# Editing a nanobody against a Bacillota helix-turn-helix regulator

The starting design was a nanobody (VHH) with no reliably modelled position on its target, a helix-turn-helix transcriptional regulator from Bacillota. Every structure and binding outcome here was computed, not measured.

Target sequence: MNTKIKEIKMYLKRLRDLREDMDLKQSEIAKILNIQQTVYSRYERGFQNIPLEHLIKLANMYNVSLDYIFGRTNNKKINQ

Starting nanobody: EVKLVESGGGLVQPGGSLRLSCAASGRVSSIRFQGWYRQTPGKQRDLVAGIFGNESTFYGDSVKGRFTISRDNTKNTVYLQMNSLKPEDTAVYYCAAIGGRDEDGSPRKYWGQGTQVTVSS

Numbering runs sequentially along each chain, without an antibody scheme. Each step edited the baseline, the best nanobody so far.

## Step 1. I98V+D102Y+G105A

The CDR3 edits I98V+D102Y+G105A left predicted binding essentially unchanged. Neither version settled convincingly on the target, so there were no contacts to compare. The starting design remained the baseline.

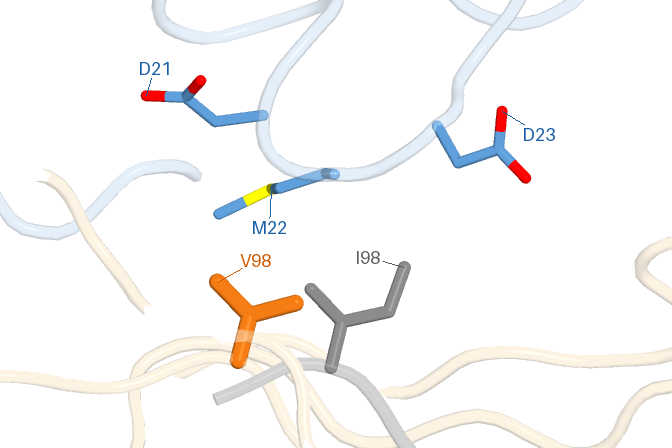
I98V beside target D21, M22 and D23, with the old side chain gray, the new one orange and target residues blue. In every panel, a dashed line is a polar contact in that particular model; a bond that most other predictions lack is treated as absent in the text.

## Step 2. R32V+F52Y+I98H

R32V+F52Y+I98H ranked worse and was dropped. It removed a charge from CDR1, added a hydroxyl to CDR2 and put a polar ring in CDR3. Placement stayed uncertain, leaving the decline unexplained.

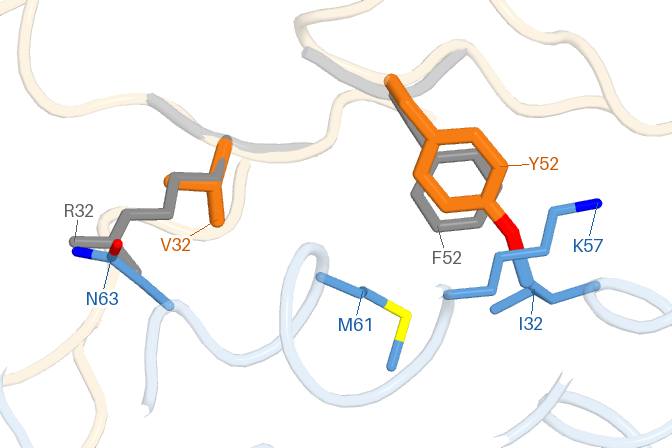
F52Y and R32V with target I32, K57, M61 and N63, the old binder overlaid on the new pose.

## Step 3. G53R

G53R was predicted to be damaging and was not kept. A flexible CDR2 glycine became a long, positive arginine, but neither model offered a dependable interface to show why this hurt.

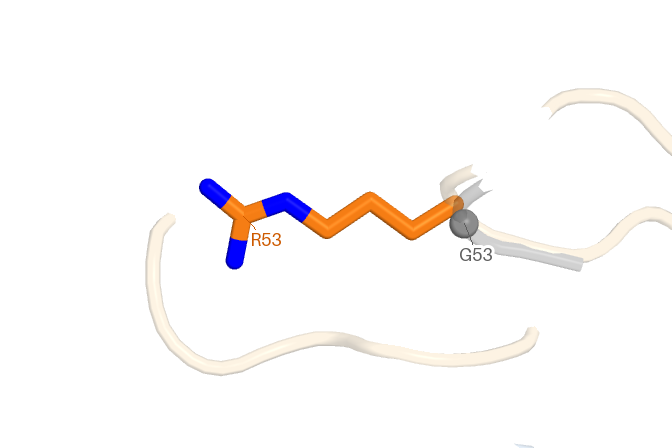
G53R, the old binder overlaid on the new pose, with no target residue near enough to draw.

## Step 4. I98V

With I98V alone, predicted binding was greatly improved, and this became the baseline. The nanobody now had a defined pose, with V98 against target M22. Valine is one carbon smaller than isoleucine and may have fitted the methionine better. The same edit had brought no gain in step 1, suggesting that D102Y, G105A or both had cancelled its benefit.

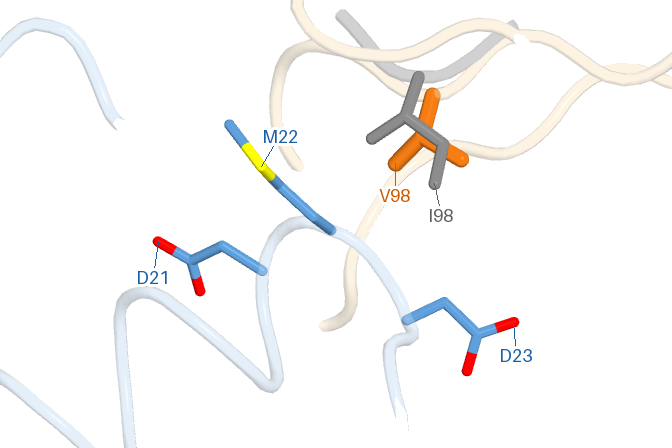
I98V with target D21, M22 and D23.

## Step 5. N54D

N54D reduced predicted binding. In CDR2, N54 had rested against target N60 and hydrogen-bonded to its backbone. Aspartate, lacking the amide donor, instead formed a salt bridge with target K57 and lay against target N60 and M61. The pose shifted, and binder R32 lost its contacts with target M22 and Y62. The new interactions apparently did not repay such losses, and N54 stayed.

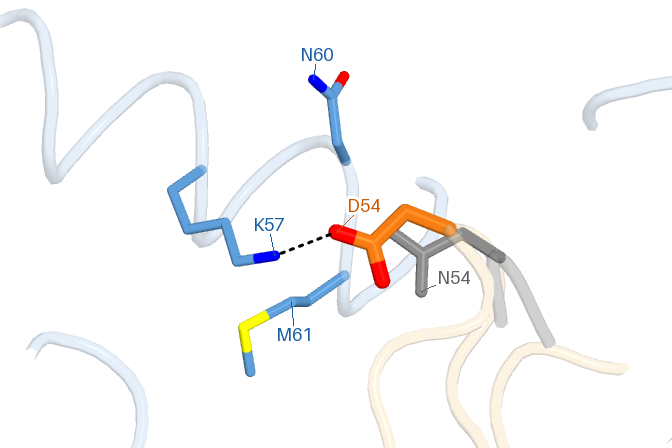
N54D with target K57, N60 and M61.

## Step 6. N54T+S56L+F58R

N54T+S56L+F58R ranked far worse and was discarded. In the baseline's CDR2, N54 had bonded to the target backbone, S56 had grazed target M61, and F58 had covered target E28, K31 and I32. The variant could not be placed reliably. Losing the broad aromatic surface was a plausible cause, though no edit was isolated.

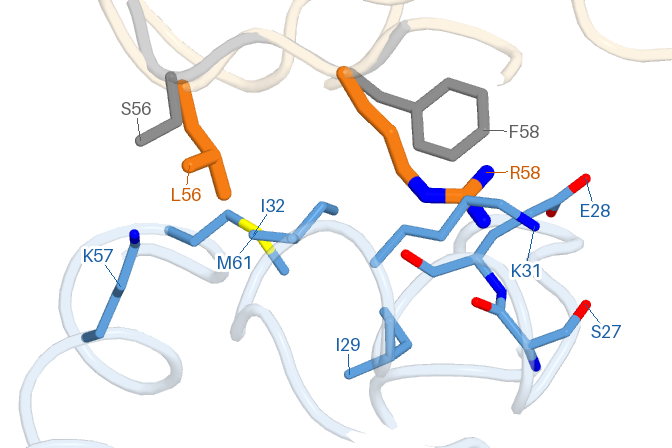
F58R and S56L overlaid on the earlier pose, with target residues including E28, K31, I32 and M61.

## Step 7. T57I+K109H

Predicted binding was sharply reduced by T57I+K109H, and neither edit was kept. Binder T57 had only brushed target I32, whereas K109 in CDR3 had formed a salt bridge with target D23. Histidine is shorter and mostly uncharged, which might explain why the pose became uncertain, but T57I could also have contributed.

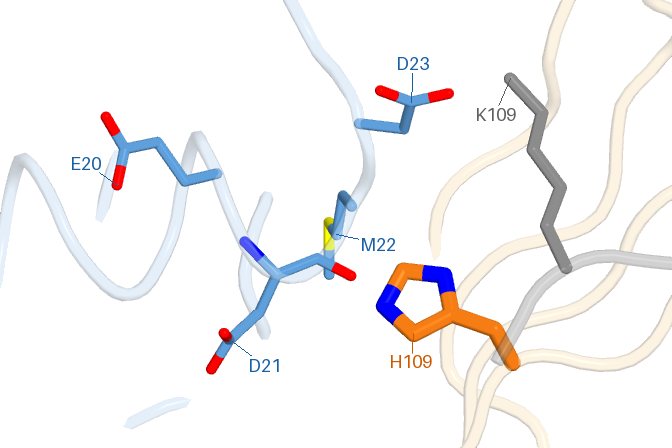
K109H with target E20, D21, M22 and D23.

## Step 8. F52T+R101P

F52T+R101P was predicted to be severely damaging, so the baseline stood. Binder F52 had sat among hydrophobic target residues M22, L24, I32 and M61, while R101 in CDR3 had paired with target D21. No credible pose remained. Threonine cannot cover a phenyl ring's area, and proline removes the charge while constraining the loop, so either could have been responsible.

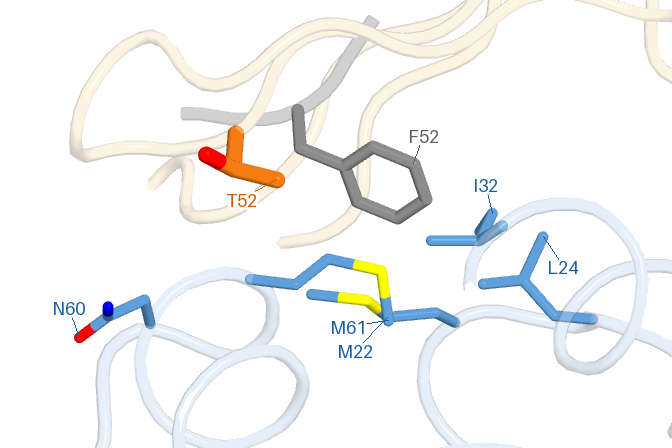
F52T with target M22, L24, I32, N60 and M61.

## Step 9. G53R+V98R+S106P

G53R+V98R+S106P ranked better, and all three edits entered the baseline. R98 kept valine's contact with target M22 and added a salt bridge to target D23: arginine's hydrocarbon stem and positive tip suit a methionine beside an aspartate. R53 reached target N63, where glycine had made no lasting contact. Binder position 106 had no regular partner before or after.

Elsewhere, binder R32 and Y37 gained hydrogen bonds to the target backbone, and binder D61 paired with target K31. Binder N54 lost its hydrogen bond, and F52 left target M22. G53R had ranked worse alone in step 3, so its own contribution remained unclear.

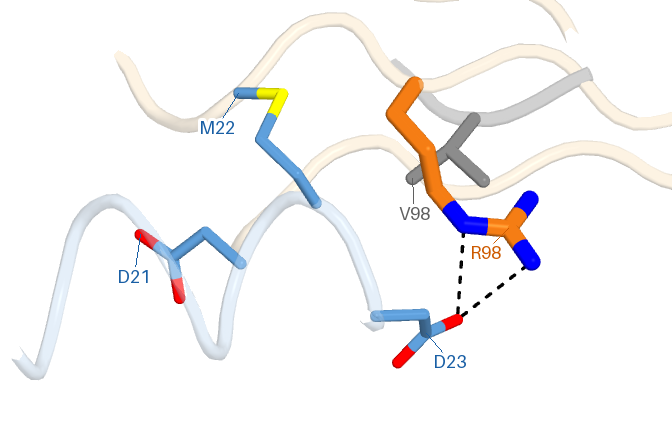
V98R with target D21, M22 and D23.

## Step 10. F33I

F33I greatly reduced predicted binding and was rejected. This CDR1 phenylalanine had leaned on target L24, and with isoleucine the nanobody lost its defined position. Hydrophobicity alone seemed insufficient, and the ring's reach or flat shape probably mattered.

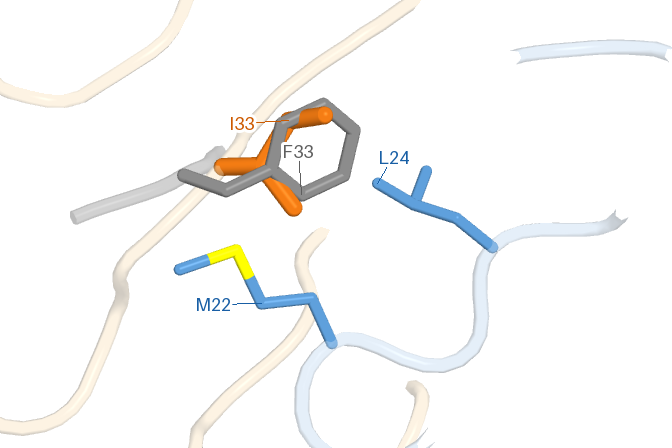
F33I with target M22 and L24.

## Step 11. T57V+R101V

The pair T57V+R101V ranked worse and was set aside. Binder position 57 skimmed target I32 either way. R101 had made a salt bridge with target D21 and a backbone hydrogen bond to target K76, whereas valine scarcely reached target Y62 and K76. Binder R32 also lost its bonds to the target backbone. These changes pointed toward R101V without isolating it.

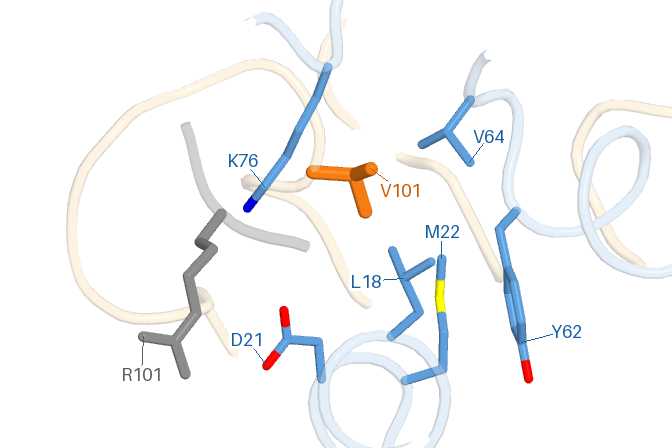
R101V with target residues including D21, M22, Y62 and K76.

## Step 12. K109T

K109T was predicted to be highly damaging, and lysine was retained. It had lain along target D21 and D23, paired with the latter's charge and hydrogen-bonded to the backbone of target E20. The variant had no trustworthy pose, presumably because short, neutral threonine could not span this acidic stretch.

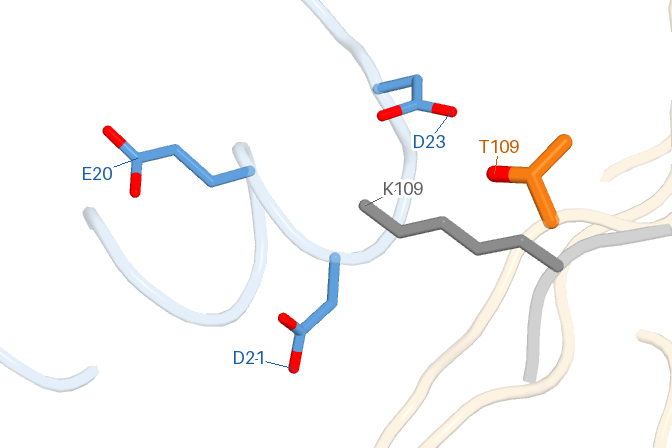
K109T overlaid on the earlier pose, with target E20, D21 and D23.

## Step 13. S56T+G100A

S56T+G100A was predicted to be advantageous and was carried forward. Each edit added a methyl group where contact had been marginal: T56 now packed against target M61, and A100 against target K76. Binder F52 also reached target Y62, although binder K109 lost its packing and salt bridge with target D23. Filling small gaps seemed to outweigh that loss, but the edits' shares could not be separated.

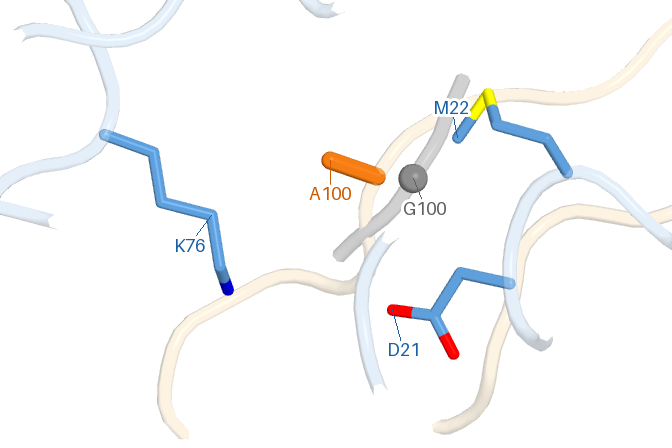
G100A with target D21, M22 and K76.

## Step 14. K109V

K109V ranked far worse, leaving the baseline in place. Even without its salt bridge, lysine had still bonded to the backbone of target E20 and rested on target D21. With valine, the pose was no longer dependable. Together with K109T, this suggested a need for lysine's length and charged, hydrogen-bonding tip beyond any single ion pair.

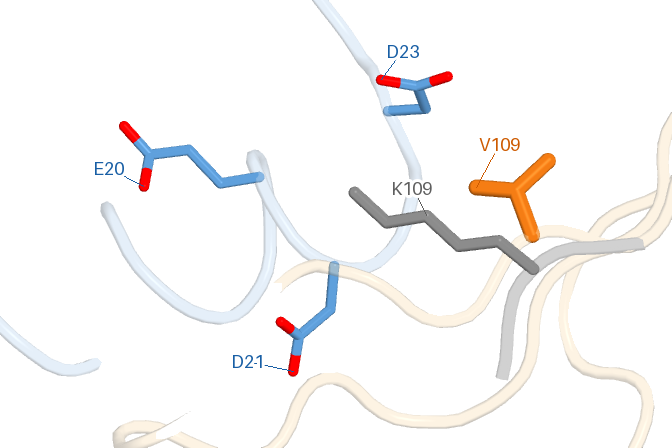
K109V overlaid on the earlier pose, with target E20, D21 and D23.

## Step 15. R32G+F52T

Predicted binding was heavily reduced by R32G+F52T, which was not adopted. Binder R32 had contacted target M22 and bonded to the backbone of target Y62 and N63, while F52 had nestled against target L24, I32, M61 and Y62. Shrinking both left no convincing placement. As in step 8, F52T came with another edit, so its individual cost was unknown.

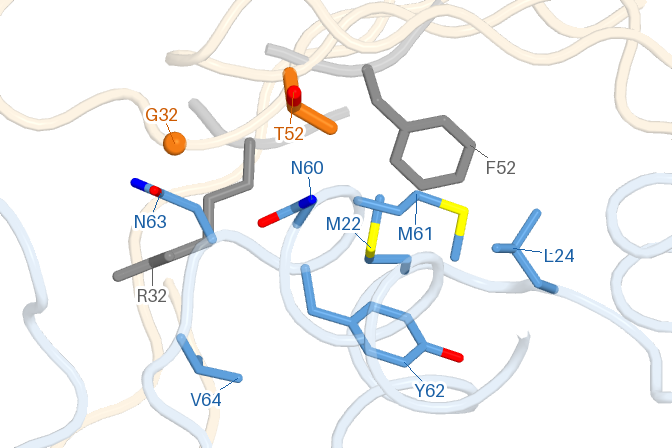
F52T and R32G with target residues including M22, L24, M61, Y62 and N63.

## Step 16. F33V+G99Q

F33V+G99Q ranked much worse and was dropped. V33 still touched target M22 but lost the ring's contact with target L24. G99 had lightly met target D21 and M22, while glutamine found no stable partner. Binder Y37 and K109 lost their bonds to the target backbone, although K109 regained its salt bridge. The result echoed F33I, but glutamine's bulk may also have disturbed CDR3.

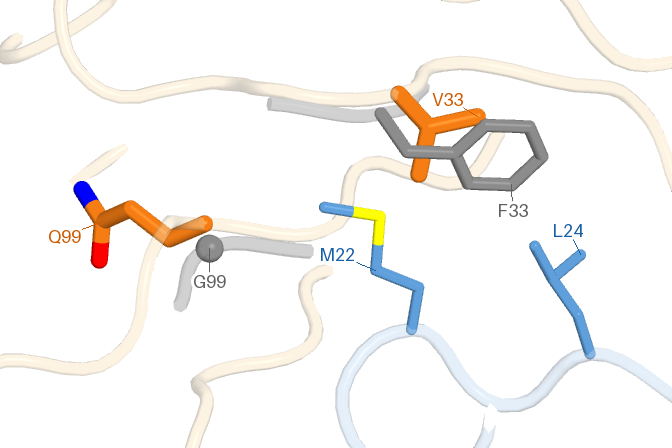
F33V and G99Q with target M22 and L24.

## The resulting design and the target's preferences

The best design came from step 13. It ranked far better than the start, had a confidently predicted interface, and carried G53R+S56T+I98R+G100A+S106P.

Final nanobody: EVKLVESGGGLVQPGGSLRLSCAASGRVSSIRFQGWYRQTPGKQRDLVAGIFRNETTFYGDSVKGRFTISRDNTKNTVYLQMNSLKPEDTAVYYCAARGARDEDGPPRKYWGQGTQVTVSS

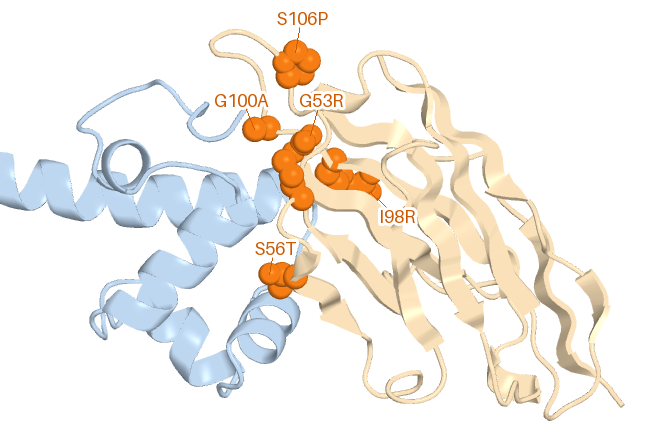
The final complex, with the target pale blue, the binder pale orange and side chains that differ from the start as orange spheres.

The predictions favored aromatic rings over the target's hydrophobic patch: binder F33 on target M22 and L24, binder F52 on target L24, I32, M61 and Y62, and binder F58 on target E28, K31 and I32. Of these, only F33 was tested alone.

Along the target's acidic E20 to D23 stretch, they favored long, positive side chains at binder positions 98, 101 and 109. Binder R32 and Y37 supplied hydrogen bonds to the target backbone, and small additions at binder 56 and 100 were favored together.

The predictions argued against shortening K109, replacing the interface rings with smaller or charged side chains, stripping the arginines from binder 32 and 101, or making binder 54 acidic. They also gave no reason to pursue a new salt bridge at the expense of existing packing and backbone hydrogen bonds.